Tuning a minibinder against protoporphyrinogen oxidase

Target, protoporphyrinogen oxidase from Candidatus Verstraetearchaeota (possibly a single domain): MQSLKFRGKTIMVFPGVYAPSEDSFMLVDSAISRASGHILDLCCGTGIVGLCLADQAESVTAVDLNPSAVKNTRENFRLNGCYGKLCAVVGDLFGPLRGNLYDLILMNPPYLLDSDWEPKDLSWSGGEKGRKVIDRFLREVGKYLNESGRALFVQSTLNGVDESLELIEDEGLKGRVVNRRDFMFEGLVVIEMAWR

Starting binder, 84 residues: MSLEEIAEKLKNKLFEFIKAHFGKEEDADEVYEEFKEVLREFMKKKGVSDERAEEVFEEAEEIVDNSEDPDQALRKQFRLFEEV

The site was largely made of target loops: one carrying Tyr18, near the helical Asp23; one including Pro110 to Leu113 and Trp117; and one running from Phe183 to Glu186. The target's Leu122, Trp124 and Leu158 added greasy surface. The binder faced the site mainly with helices 1 and 4.

All structures and outcomes here were computed by a structure prediction model, and real binding may differ. Every change was made in the binder, and each mutant was built from and compared with the working design, the best one so far.

1. With p.Lys11Arg/p.Lys46Arg/p.Glu82Asp, predicted binding was essentially unchanged. On helix 1, Lys11 had rested against the target's Phe185; arginine instead hydrogen-bonded to that residue's backbone and reached the target's Leu158. On helix 4, the shorter Asp82 kept glutamate's bond to the backbone of the target's Met184 but stopped packing against it. Position 46 only grazed the target either way. The starting design stayed in place.

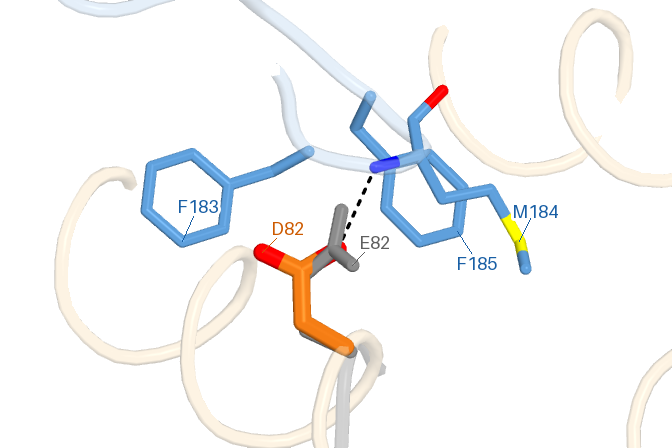
The p.Glu82Asp change near the target's Phe183, Met184 and Phe185, with the old side chain in gray, the new one in orange and target residues in blue. Each close-up shows one of several predicted models, with close polar atoms joined by dashes; the text counts only contacts that most of the models share.

2. The pair p.Lys19Glu/p.Phe42Val came out far behind in the prediction and was dropped. The model could not place this binder reliably. Lys19 on helix 1 had lain against the target's Leu122, and Phe42 on helix 2 against its Met184 and Phe185. Reversing a charge or trading a broad ring for a small valine could each have been responsible.

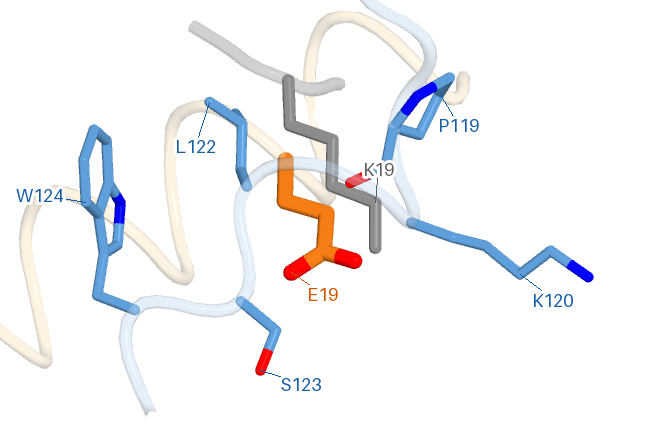
The p.Lys19Glu change with the target's Pro119, Lys120, Leu122 and Trp124.

3. For p.Leu3Ile/p.Phe15Arg/p.Phe42Gln, the calculation was strongly unfavorable, and gave no trustworthy pose. Leu3 had hardly met the target, but Phe15 on helix 1 had packed against the target's Trp124. Replacing both phenylalanines with charged or polar groups probably left greasy surfaces without suitable partners. The mutant was discarded.

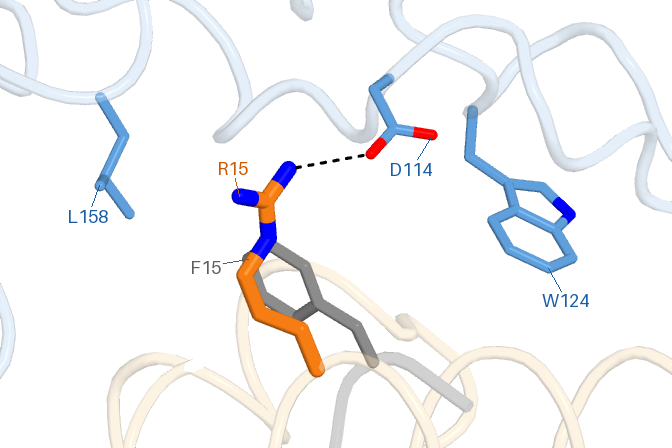
The p.Phe15Arg change with the target's Asp114, Trp124 and Leu158.

4. Mutant p.Ala7Ile/p.Asp69His came out ahead in the prediction and became the working design. Ile7 on helix 1 touched the target's Met184 and Phe185, as alanine had, and its larger hydrophobic side chain may have filled the space better. Loop position 69 had no stable target contact before or after, though its effect could not be separated. The binder's Arg75 also gained a salt bridge to the target's Glu186.

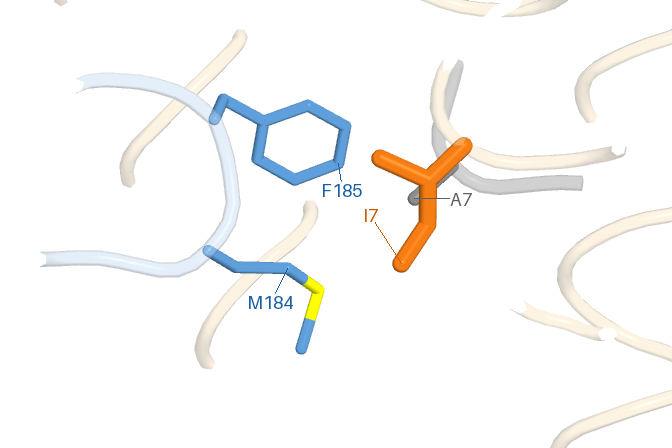
The p.Ala7Ile change beside the target's Met184 and Phe185.

5. Predicted binding was reduced by p.Phe22Trp/p.Phe42Met, which was not kept. Tryptophan at 22 on helix 1 packed against the target's Trp117 just as phenylalanine had. Met42, however, lost the ring's contacts with the target's Met184 and Phe185, making it the likelier cause. The binder's Asp71 also lost its hydrogen bond to the backbone of the target's Leu113.

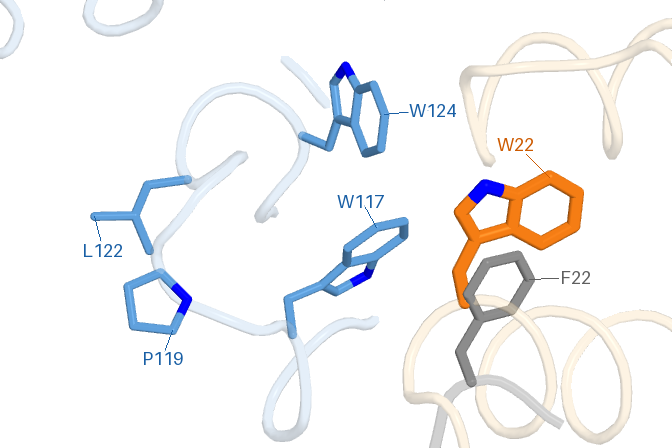
The p.Phe22Trp change with the target's Trp117, Pro119, Leu122 and Trp124.

6. The changes p.Gln72Met/p.Arg75His/p.Phe78Ala were expected to hurt badly and were rejected. No dependable pose emerged. All three sat on helix 4, where Gln72 had leaned on the target's Tyr18 and Phe78 on its Leu158, Phe185 and Glu186. Arg75 had hydrogen-bonded to that tyrosine and formed salt bridges with the target's Asp23 and Glu186. Histidine, shorter and usually neutral, was unlikely to serve both acids, and alanine probably left a hole.

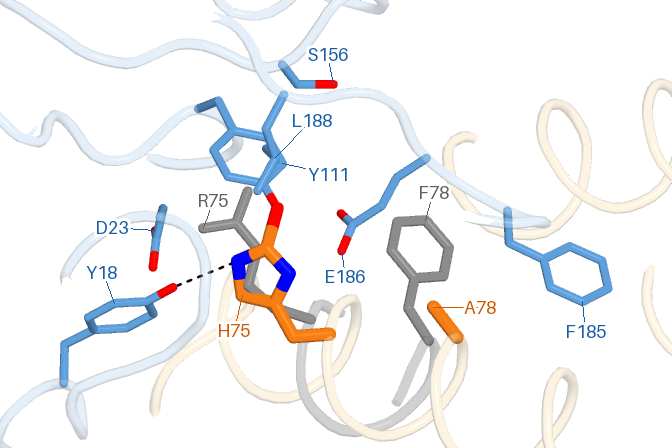
The p.Arg75His/p.Phe78Ala changes with the target's Tyr18, Asp23, Tyr111, Phe185 and Glu186.

7. By the model, p.Leu10Lys/p.Asp71Tyr was much less likely to bind, and its position on the target was uncertain. Leu10 on helix 1 had packed against the target's Phe185, a poor neighbor to offer a buried charge. Asp71 on helix 4 had hydrogen-bonded to the backbone of the target's Tyr111, Leu112 and Leu113. A compact carboxylate can gather neighboring backbone NH groups in a way that bulky tyrosine presumably could not. Neither change was kept.

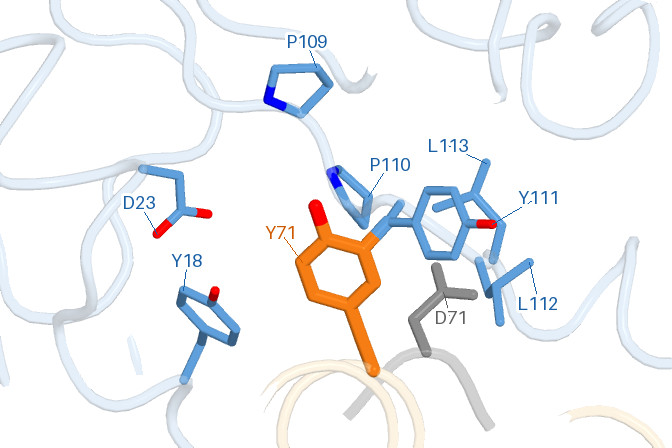
The p.Asp71Tyr change with the target's Tyr18, Asp23 and Pro109 to Leu113.

8. The calculation disfavored p.Lys11Pro/p.Arg75Met, so it was set aside. Pro11 still touched the target's Phe185, although proline tends to disturb a helix. Met75 merely brushed the target's Tyr18, Ser21 and Glu186, with arginine's hydrogen bond and salt bridges gone. That suggested length without charge was insufficient here, but the proline may have shared the blame.

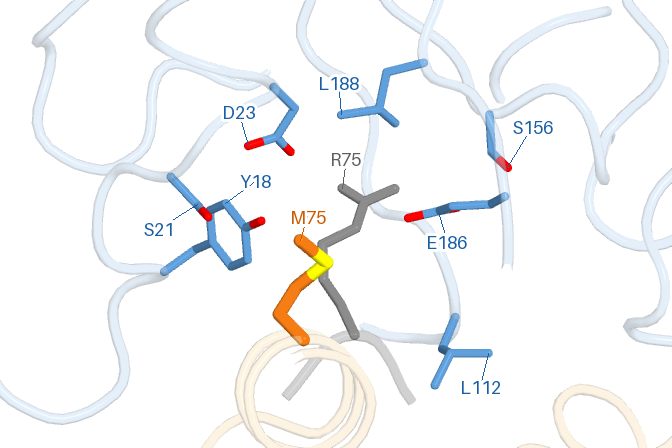
The p.Arg75Met change with the target's Tyr18, Ser21, Asp23 and Glu186.

9. Mutant p.Phe22Leu/p.Glu82Asp finished about level in the prediction and was not adopted. Leu22 only skimmed the target's Trp117, where the ring had packed. Asp82 gave up glutamate's packing along the target's Phe183 to Phe185 but hydrogen-bonded to the Met184 backbone. Both positions seemed to tolerate a smaller residue of similar character.

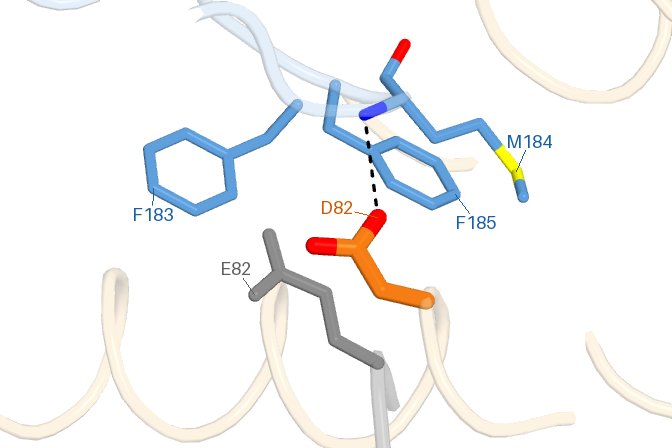
The p.Glu82Asp change beside the target's Phe183, Met184 and Phe185.

10. Predicted binding fell steeply with p.Phe22Glu/p.Phe78Trp/p.Phe81Asp, and the model settled on no reliable arrangement. Phe22 had touched the target's Trp117, while Phe78 and Phe81 on helix 4 both met its Phe185. Acids were probably poor partners for those rings, and tryptophan may have been too bulky at 78. The working design stood.

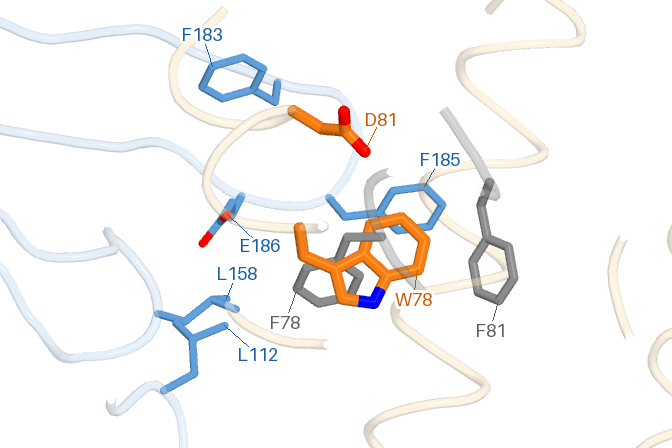
The p.Phe78Trp/p.Phe81Asp changes, laid onto the working design's pose, with the target's Leu112, Leu158, Phe185 and Glu186.

11. Mutant p.Phe42Leu/p.Asp71Asn came out behind in the prediction and was dropped. Leu42, like methionine earlier, failed to hold the ring's contacts with the target's Met184 and Phe185. Asn71 kept the backbone bond to the target's Leu113 but lost those to Tyr111 and Leu112. Asparagine swaps an accepting oxygen for a donating NH2, which plausibly made it a poorer match for this loop.

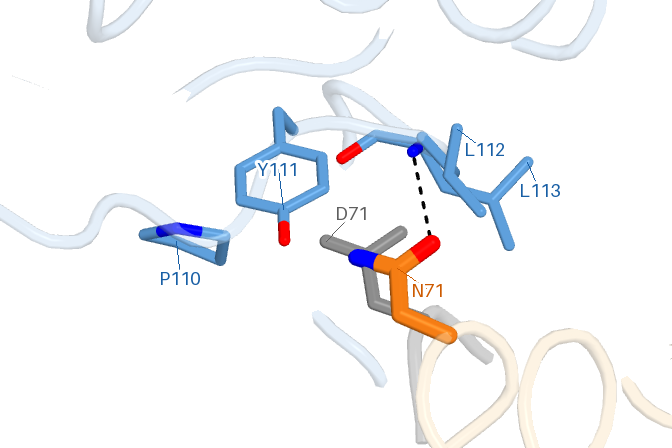
The p.Asp71Asn change with the target's Pro110, Tyr111, Leu112 and Leu113.

12. The pair p.Lys11Arg/p.Gln72Gly was favored by the calculation and became the working design. Arg11 kept lysine's packing on the target's Phe185, bonded to its backbone and reached the target's Leu158. Gly72 largely gave up glutamine's contact with the target's Tyr18, which the binder's Asp71 now touched. Since Arg11 had brought no net gain in mutant 1, the glycine may have helped by making room, but neither change was tested alone.

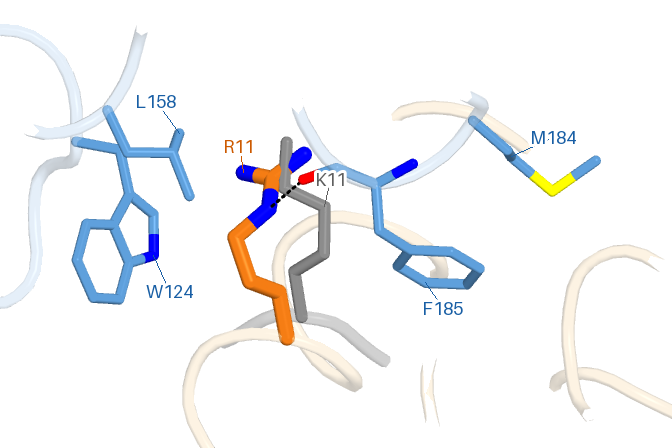
The p.Lys11Arg change with the target's Trp124, Leu158, Met184 and Phe185.

13. With p.Phe22Trp/p.Glu68Asp, predicted binding barely moved, and neither change was retained. Position 22 now had no lasting target contact with either ring. In the binder's loop, Asp68 preserved glutamate's packing on the target's Pro15 and its bond to the backbone of the target's Gly16, so either acid appeared to serve.

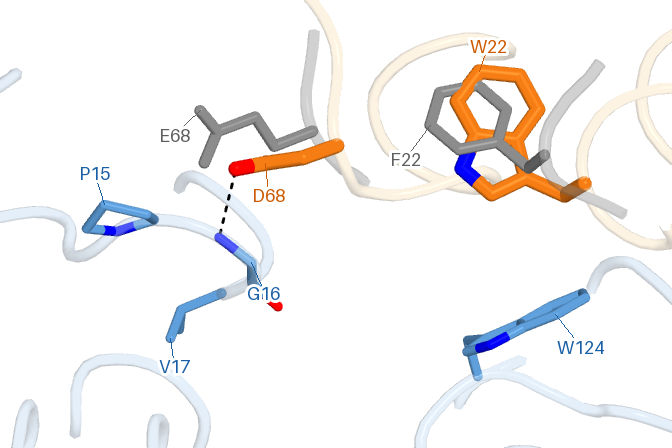
The p.Glu68Asp/p.Phe22Trp changes with the target's Pro15, Gly16, Val17 and Trp124.

14. Mutant p.Phe15Met/p.Arg79Thr was about as likely to bind, by the model, and was not carried forward. Met15 kept the ring's contacts with the target's Tyr111 and Trp124, and exchanged Leu158 for Trp117. Thr79 on helix 4 lost arginine's packing on the target's Phe183 and its salt bridges to the target's Glu22 and Glu186. Those bridges seemed dispensable, unless methionine masked their loss.

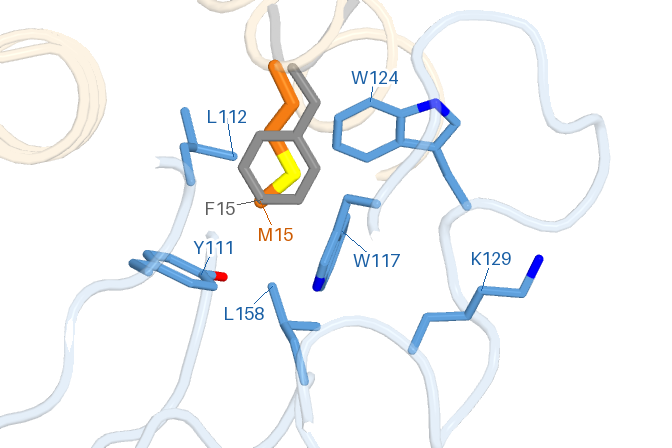
The p.Phe15Met change with the target's Tyr111, Trp117, Trp124 and Leu158.

15. The calculation heavily disfavored p.Ile7Glu/p.Glu25Tyr/p.Phe78Leu, which was discarded. The binder shifted on the target. Glu7 scarcely reached the target's Met184 and lost Phe185, perhaps because its charge did not suit that greasy patch. Leu78 kept the target's Phe185 but lost Glu186, and the binder's Arg11 lost its contacts. Tyr25, at a previously unengaged loop position, met the target's Pro119, evidently without making up the difference.

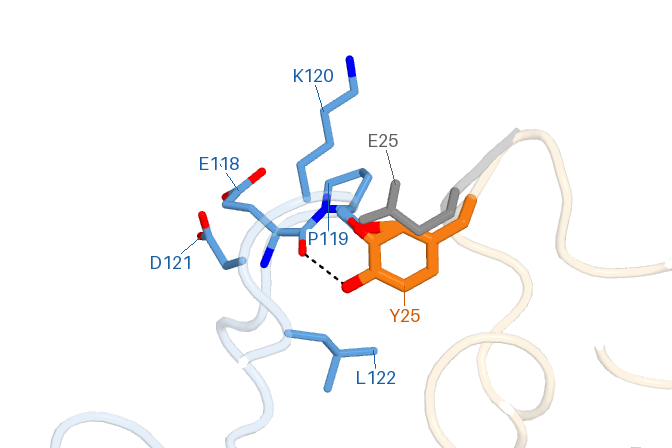
The p.Glu25Tyr change, with the old binder laid onto the new pose, near the target's Glu118, Pro119, Lys120 and Leu122.

16. Predicted binding was improved by p.Phe15Ile/p.Lys19Leu/p.Lys76Glu, which became the working design. Ile15 touched the target's Trp117 and Leu122, in place of the ring's Tyr111, Trp124 and Leu158. Leu19 kept lysine's contact with the target's Trp117 and added Leu112. Position 76 on helix 4 went from grazing the target's Gln2 to no stable contact. The aliphatic pair plausibly suited this hydrophobic patch, though no single change could be credited.

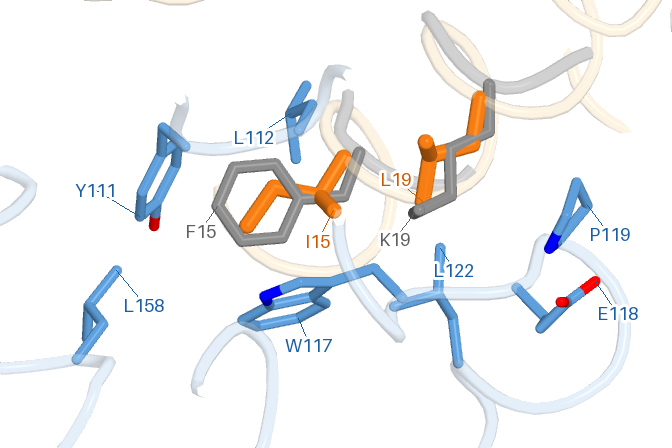
The p.Lys19Leu/p.Phe15Ile changes with the target's Leu112, Trp117, Leu122 and Leu158.

Mutant 16 was the best overall, far ahead of the start in the prediction and with a confidently modelled interface. It carried p.Ala7Ile/p.Lys11Arg/p.Phe15Ile/p.Lys19Leu/p.Asp69His/p.Gln72Gly/p.Lys76Glu, and its His69 now packed against the target's Val17, Tyr18 and Leu113.

Final binder: MSLEEIIEKLRNKLIEFILAHFGKEEDADEVYEEFKEVLREFMKKKGVSDERAEEVFEEAEEIVDNSEHPDGALREQFRLFEEV

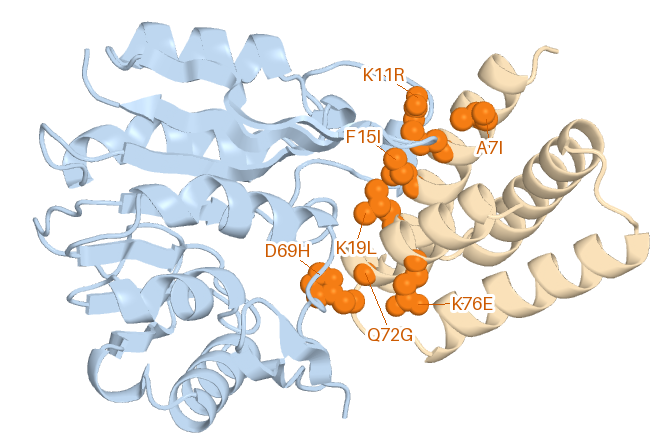
The final complex, with the target in pale blue, the binder in pale orange and side chains that differ from the start as orange spheres.

What did this target want? Changes always came in groups, so the lessons for single positions are inferences. The predictions favored a hydrophobic cover for the target's Met184 and Phe185, made of binder Ile7, Leu10, Phe42, Phe78 and Phe81, with Arg11 alongside. They also favored aliphatic side chains at binder positions 15 and 19, facing the target's Leu112, Trp117 and Leu122. The preferred polar anchors were binder Asp71, on the target's Tyr111 to Leu113 backbone, and Arg75, between the target's Asp23 and Glu186, with a small residue at binder position 72.

Binder positions 22, 68, 79 and 82 appeared more forgiving, although an acid at 22 was part of a heavily disfavored mutant. The predictions argued against replacing either polar anchor, swapping out Phe42 or Phe78 even for another hydrophobic residue, and putting charges at binder positions 7, 10, 15 or 81.